The surface covered by this nanobody lay on an acyl-CoA thioester hydrolase. It ran from the side of a helix, across strands rich in leucine and valine, and out to a loop.

The target sequence: MTSTAIPHSFPIGIDPADIDFMGHVNNASYLKWVQAAVISHWQRLAPADAVASHLWVALKHEITYRKPAFLDDEVIATVLLEKVQGARAFYETIIRRGEDVLAEVRSSWCCLDAETLRPARLTDSVIEHFYPPRD

The starting nanobody: QVQLVESGGGMVQPGGSLRLSCAASGFTVGSSAMSWVRRAPGKGPEWVSIIYGAFGFTLYADSVKGRFTISRDNAKNTLYLQMNSLKPEDTALYYCARIDPENEEVRTYWGQGTQVTVSS

Structure prediction before any mutation:
């Protein structure tokens, strides 16, 4: 299938603790947001039994910072699954304030079996939940 | 040689607190993904929490979210699980685990477990 995966929008709650002494969100807080957004995407789309039997660990995040974020900003992360290779999933996350792109993120994640804590390949039937129904 | 030794378990009344420790040797706790898993009587393993990455990202099972906190002390090479508002269903043998999510062939290492019993 060559269709694009279902995107997921995730509102970001900015905590006063995220603000550094310079008055804007610490760059490290963006990683916390990406992690929450990607996990939310999985939990919303995957079957309940897959959610219960799997967990995810981020392997790499590549972040390009475009504009600073501030405490009163209304920020949304949009998550898109780019591909799955075995136990690995690759994501793009765009962090926005309205039309302003604040950060662009590319990530890789490893899926683990929740009982053994070893890498686990996702079945095609689970992966299909992340794509629109066929036309 | 990788070793993990859990401690801090015990008996506690409902609503009480315990802090579990996992002393690690043979690797640096901060360089690995580290997890707590529990096994209640007559049940299979249930994942509890994980901490990983240089910034210490954490995830929790829904059943413990808001009550348990995973943390690590890299200077002491020790993983912790602070357990608050304990319930009888938290009764289990708690294991510490070291995970390498990047390499499918690298084995997951487990400790021997520490018993937590929550009863009135």
């Amino acid at each position: 299938m060559t269709s694009t995966a279902i995107p997921h929008s995730f509102p970001i709650g900015i905590d006063p603790a995220d603000i550094d002494f310079m008055g804007h969100v610490n760059n490290a807080s963006y990683l916390k947001w990406v992690q929450a957004a990607v996990i939310s995407h999985w939990q919303r789309l995957a079957p309940a039994d897959a959610v219960a039997s799997h967990l995810w660990v981020a392997l790499k995040h590549e972040i390009t910072y475009r504009k600073p974020a501030f405490l009163d900003d209304e920020v949304i992360a949009t998550v898109l699954l780019e591909k799955v290779q075995g136990a690995r999933a690759f994501y793009e996350t765009i962090i926005r304030r309205g039309e302003d792109v604040l950060a662009e993120v590319r990530s890789s994640w490893c899926c683990l079996d929740a009982e053994t804590l070893r890498p686990a390949r996702l079945t095609d039937s689970v992966i299909e939940h992340f794509y629109p129904p066929r036309d | 040689q990788v070793q993990l030794v859990e401690s801090g378990g015990g008996m506690v009344q409902p609503g009480g607190s315990l802090r579990l420790s996992c002393a690690a040797s043979g690797f640096t706790v901060g360089s690995s993904a580290m997890s707590w898993v529990r096994r209640a009587p007559g049940k299979g393993p249930e994942w509890v929490s994980i901490i990983y990455g240089a910034f210490g990202f954490t995830l929790y099972a829904d059943s413990v979210k808001g009550r348990f906190t995973i943390s690590r002390d890299n200077a002491k090479n020790t993983l912790y699980l602070q357990m608050n508002s304990l319930k009888p269903e938290d009764t289990a043998l708690y294991y510490c685990a070291r995970i390498d999510p990047e390499n499918e062939e690298v084995r997951t290492y487990w400790g021997q477990g520490t018993q937590v019993t929550v009863s009135s």

Every structure and outcome here came from prediction, and none from measurement. Numbering is sequential along each chain, not an antibody scheme.

At the start, the binder's CDR2 met the helix, with Phe55 on target Ala28 and Leu31, Phe57 on Gln35, and Leu59 on Ile39. Binder Tyr52, Pro101 and Trp47 rested on the strands, while Val37, Ile99, Thr108 and Trp110 gathered around Leu117 in the target's loop. Each step edited the best design so far.

The first step changed tyrosine 52 to aspartate and arginine 107 to serine, and the pair underperformed in silico. The tyrosine had lain against target Val57 and Ala58, the arginine had no lasting partner, and the variant could not be placed reliably. Trading a ring for a charge beside nonpolar residues may have been costly, but neither edit was tested alone.

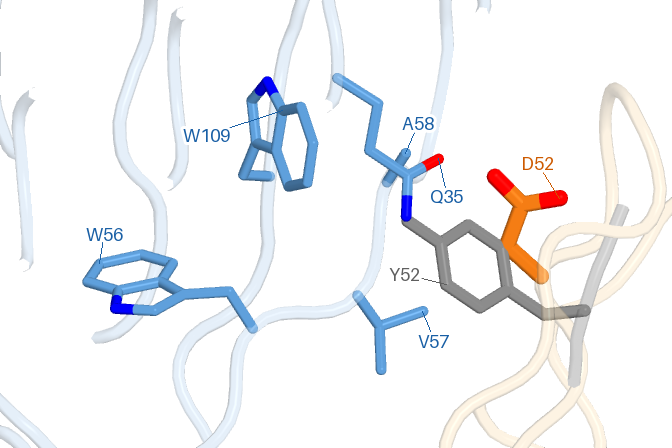
Tyrosine 52 (old side chain, gray) to aspartate (new, orange), with target Gln35, Trp56, Val57 and Ala58 (blue). Only one of the repeated predictions is pictured each time, with dashes for its possible hydrogen bonds; only those that persist from model to model count as bonds in the text.

Next came leucine 59 to tyrosine with isoleucine 99 to phenylalanine, which made binding less likely, by the model. The leucine had touched target Ile39, and the isoleucine Leu112 and Leu117. No dependable pose emerged, perhaps because one or both rings were too bulky.

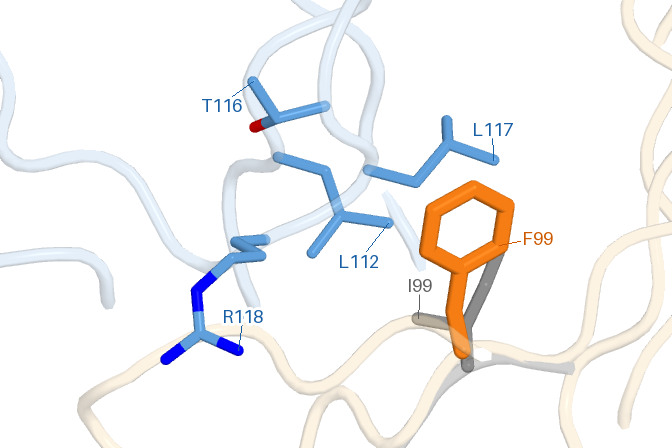
Isoleucine 99 to phenylalanine, overlaid on the earlier pose, with target Leu112 and Leu117.

Changing glutamate 104 to arginine, in CDR3, underperformed in silico. The glutamate had no steady hold on the target, yet reversing its charge left the pose uncertain. The contacts did not explain this.

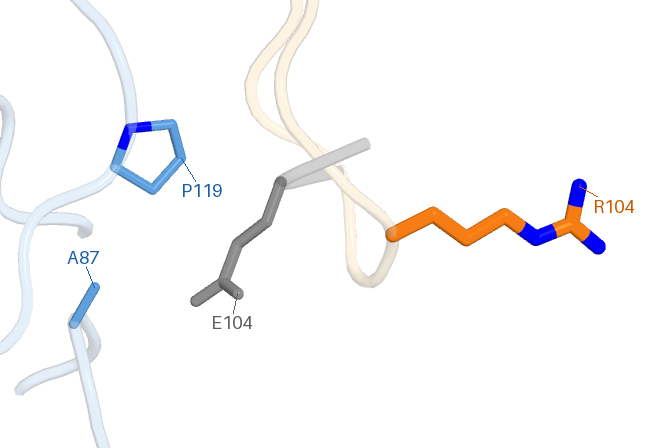
Glutamate 104 to arginine, overlaid on the earlier pose, with target Ala87 and Pro119.

With tyrosine 52 to tryptophan, the model judged the nanobody less likely to bind. The tyrosine's fit against target Val57 and Ala58 gave way to no trustworthy arrangement, suggesting that being aromatic was not enough here.

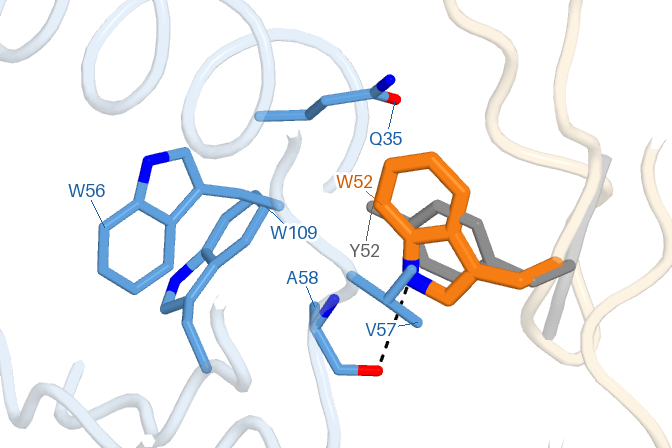
Tyrosine 52 to tryptophan, with target Gln35, Trp56, Val57 and Ala58.

The fifth step, glutamate 104 to methionine, underperformed in silico. It replaced a charge with a flexible nonpolar chain, but there was neither a steady old contact nor a reliable new pose to supply a reason.

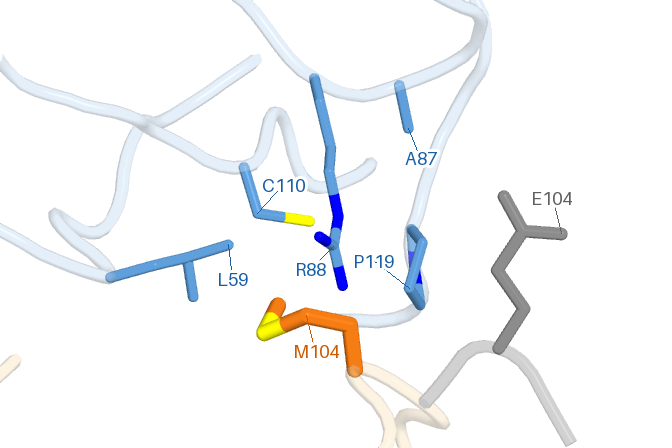
Glutamate 104 to methionine, overlaid on the earlier pose, with target Leu59, Arg88 and Cys110.

Next door, glutamate 105 to aspartate lowered the modelled likelihood of binding. The edit kept the charge and shortened a side chain that had no regular target partner. The variant's placement was uncertain, and the cause remained unclear.

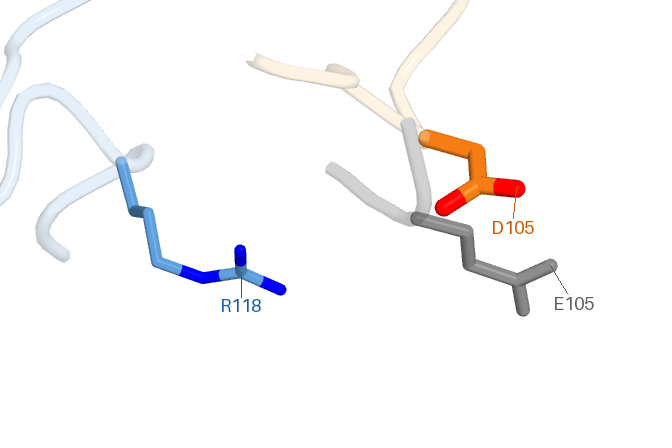
Glutamate 105 to aspartate, with target Arg118.

The seventh step paired phenylalanine 57 to methionine with glutamate 102 to phenylalanine. It far outperformed the start in silico, and both edits were carried forward. Where the ring at 57 had met target Gln35, methionine lay against Ala36 and Ile39, a nonpolar patch that plausibly suited its flexible chain. Binder Ile50 also gained contact with target Leu55, Phe55 with Lys32, and Ile99 with Val57. Position 102 had no stable contact in either form, though this step alone could not divide the credit.

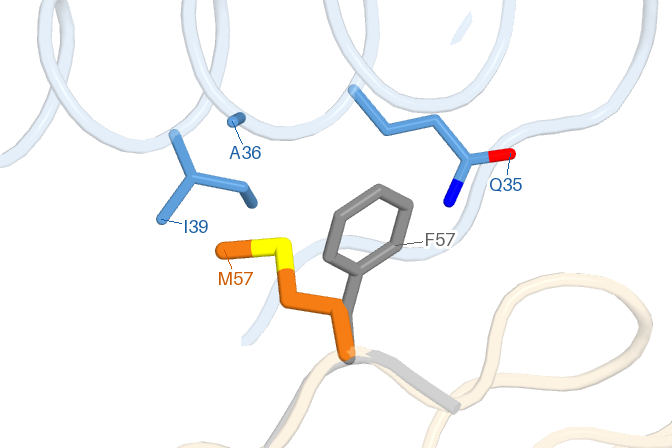
Phenylalanine 57 to methionine, the old binder overlaid on the new pose, with target Gln35, Ala36 and Ile39.

On that background, valine 106 to methionine was far less likely to bind, by the model. The valine had nestled against Cys110 and Leu112 on a target strand. With methionine no convincing pose was found, possibly for lack of room.

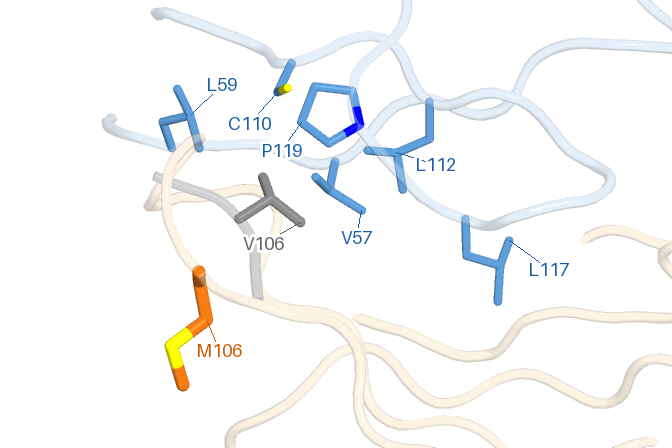
Valine 106 to methionine, overlaid on the earlier pose, with target Cys110 and Leu112.

Valine 106 to phenylalanine underperformed badly in silico as well. Again the fit against target Cys110 and Leu112 gave way to an uncertain pose. Both replacements were nonpolar and larger, which pointed to a need for something compact.

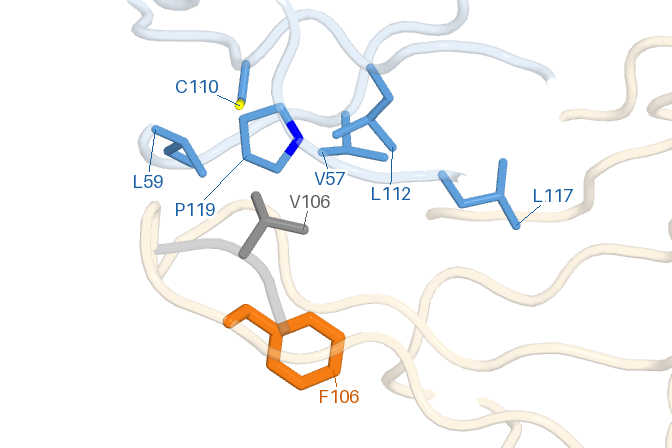
Valine 106 to phenylalanine, overlaid on the earlier pose, with target Cys110 and Leu112.

The tenth step combined methionine 57 to phenylalanine with isoleucine 99 to leucine, and the model found binding much less likely. Position 57 left target Ala36 and Ile39 for Gln35, while Leu99 kept target Leu112 and Leu117 but lost Val57. The pose shifted, parting binder Ile50 from target Leu55 and costing Tyr52 its packing and backbone hydrogen bond with target Trp56. New CDR3 contacts with target Val57, Leu59 and Arg118 apparently did not compensate. Either edit could have been responsible.

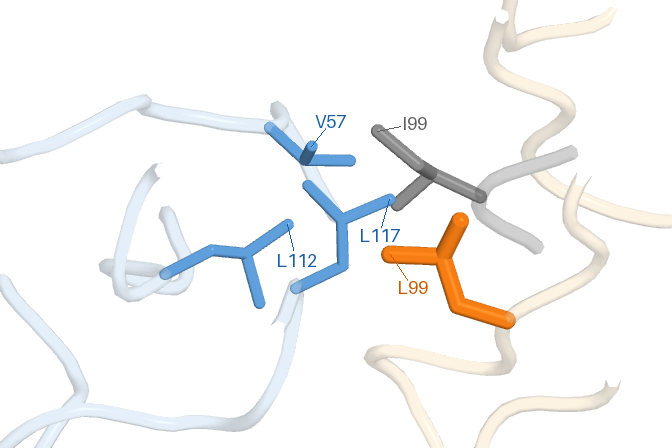
Isoleucine 99 to leucine, with target Val57, Leu112 and Leu117.

In CDR1, alanine 33 to asparagine outperformed the best design so far by a wide margin in silico, and it was kept. Both the methyl group and the larger, polar amide only grazed target Val57. Elsewhere, binder Glu104 formed a salt bridge with target Lys60, and Tyr52 lost contact with Val57. The benefit may have been indirect, since the contacts at 33 did not account for it.

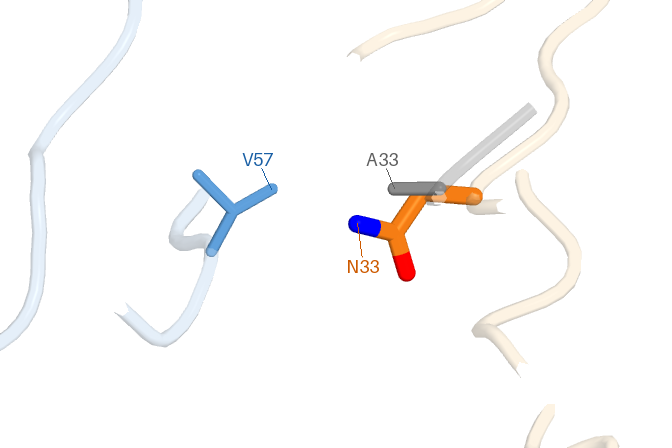
Alanine 33 to asparagine, with target Val57.

Serine 35 to alanine left the nanobody less likely to bind, by the model. Either residue just brushed target Leu117, and binder Met57 gained target Gln35, but Ile50 came away from target Leu55 and the salt bridge disappeared. The serine hydroxyl may have helped support the binding face.

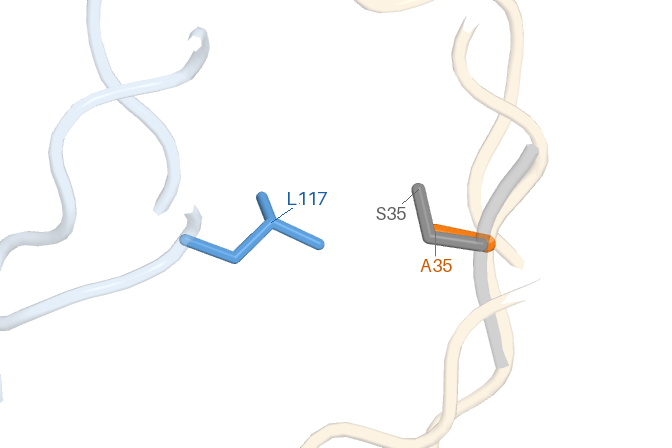
Serine 35 to alanine, with target Leu117.

Returning phenylalanine 102 to glutamate made little difference in silico, so phenylalanine stayed. Neither residue engaged the target consistently, and binder Glu104 still touched target Lys60, though without the salt bridge. This suggested that Met57 had supplied the seventh step's gain, and that the bridge itself mattered little.

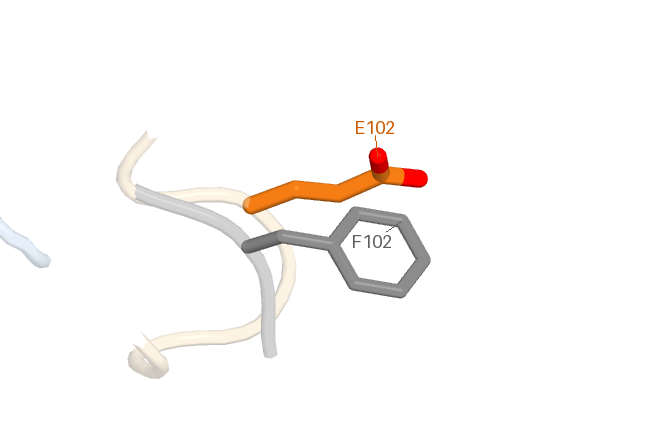
Phenylalanine 102 to glutamate, with no target residue near enough to draw.

Proline 101 to valine was more likely to bind, by the model, and became part of the best design so far. Proline had by then touched only target Leu59, whereas valine reached both Val57 and Leu59. Binder Tyr52 regained target Val57 as Ile99 lost it, Met57 added target Gln35, and Glu104 traded its salt bridge for simple contact with Lys60. A branched nonpolar side chain, free of proline's backbone constraint, may have fitted the strand more closely.

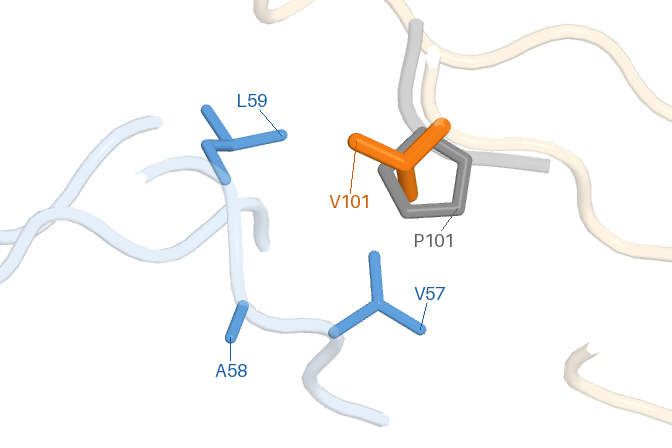
Proline 101 to valine, with target Val57, Ala58 and Leu59.

Then came methionine 57 to valine with valine 101 to tyrosine, which greatly underperformed in silico. Position 57 gave up target Gln35, Ala36 and Ile39 for Lys32 alone, and Tyr101 kept target Leu59 but lost Val57. Binder Ile99 and Val106 picked up target Val57 and Pro119, respectively, while Glu104 left Lys60. Too little reach at 57, too much bulk at 101, or both could have explained the drop.

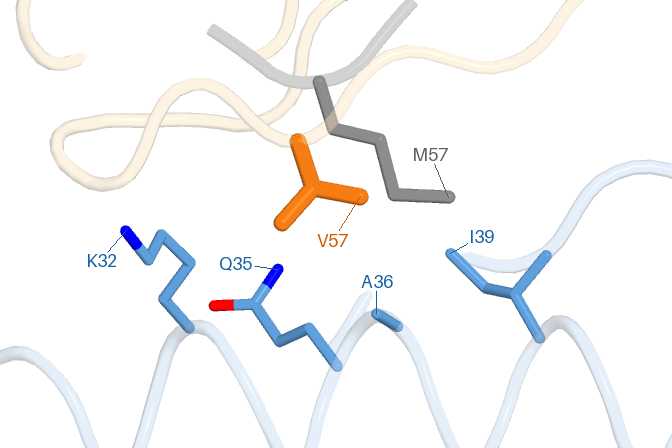
Methionine 57 to valine, with target Lys32, Gln35, Ala36 and Ile39.

Changing isoleucine 99 to tryptophan made binding far less likely, by the model. The large ring kept target Leu112 and reached Val57 but let go of Leu117, as did binder Val37. Binder Tyr52 and Glu104 lost target Val57 and Lys60, although Trp47 gained a hydrogen bond to the backbone of target Ala52. The added bulk probably disturbed the cluster around Leu117.

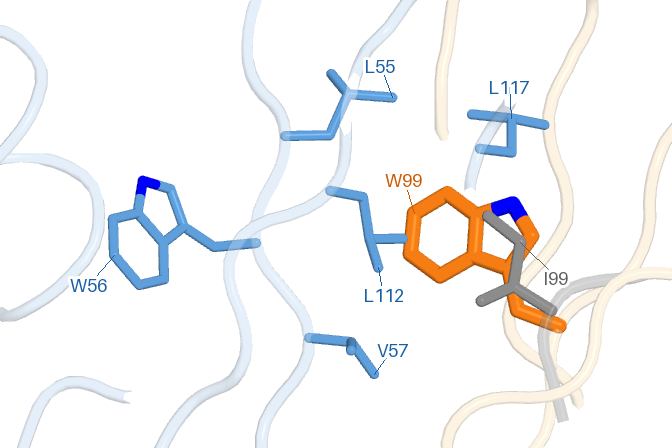
Isoleucine 99 to tryptophan, with target Val57, Leu112 and Leu117.

In CDR2, alanine 54 to serine performed about the same in silico and was not kept. Alanine had scarcely reached target Gln35, and serine's hydroxyl found no lasting target partner.

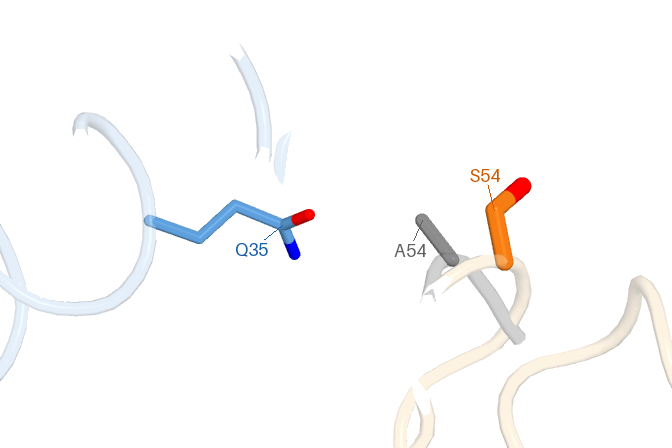
Alanine 54 to serine, with target Gln35.

The best design overall came from the fourteenth step and carried Asn33, Met57, Val101 and Phe102. By the model, it was far more likely to bind than the start, and its interface was predicted with confidence.

Its sequence: QVQLVESGGGMVQPGGSLRLSCAASGFTVGSSNMSWVRRAPGKGPEWVSIIYGAFGMTLYADSVKGRFTISRDNAKNTLYLQMNSLKPEDTALYYCARIDVFNEEVRTYWGQGTQVTVSS

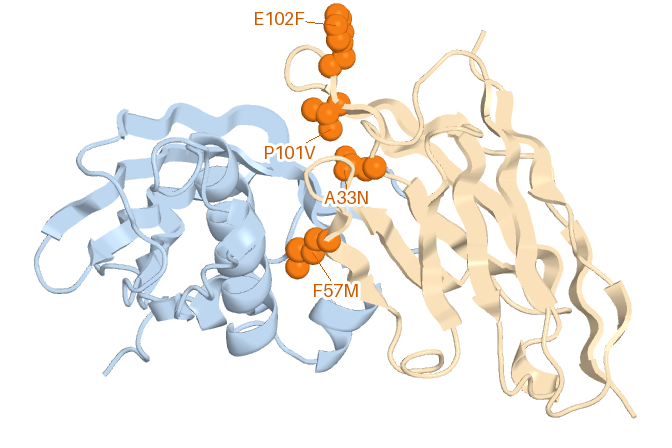
The final complex, with the target pale blue, the binder pale orange, and side chains that differ from the start as orange spheres.

Against this target, the predictions favored nonpolar side chains of well-matched size. On the helix, that meant a flexible methionine at binder position 57, flanked by Phe55 and Leu59. On the strands, it meant compact valines at 101 and 106, with Tyr52 hydrogen bonding to the backbone of target Trp56. Around target Leu117, it meant binder Ile99, Val37 and Trp110, plus a hydrogen bond from Thr108, while framework Pro45 and Trp47 covered more of the loop.

The predictions also preferred polar Asn33 and Ser35 and the glutamates at 104 and 105 in the binder, for less evident reasons, and were indifferent to the swaps tried at 54 and 102. They argued against replacing Tyr52 with tryptophan, enlarging Val106, or putting a large ring at 99.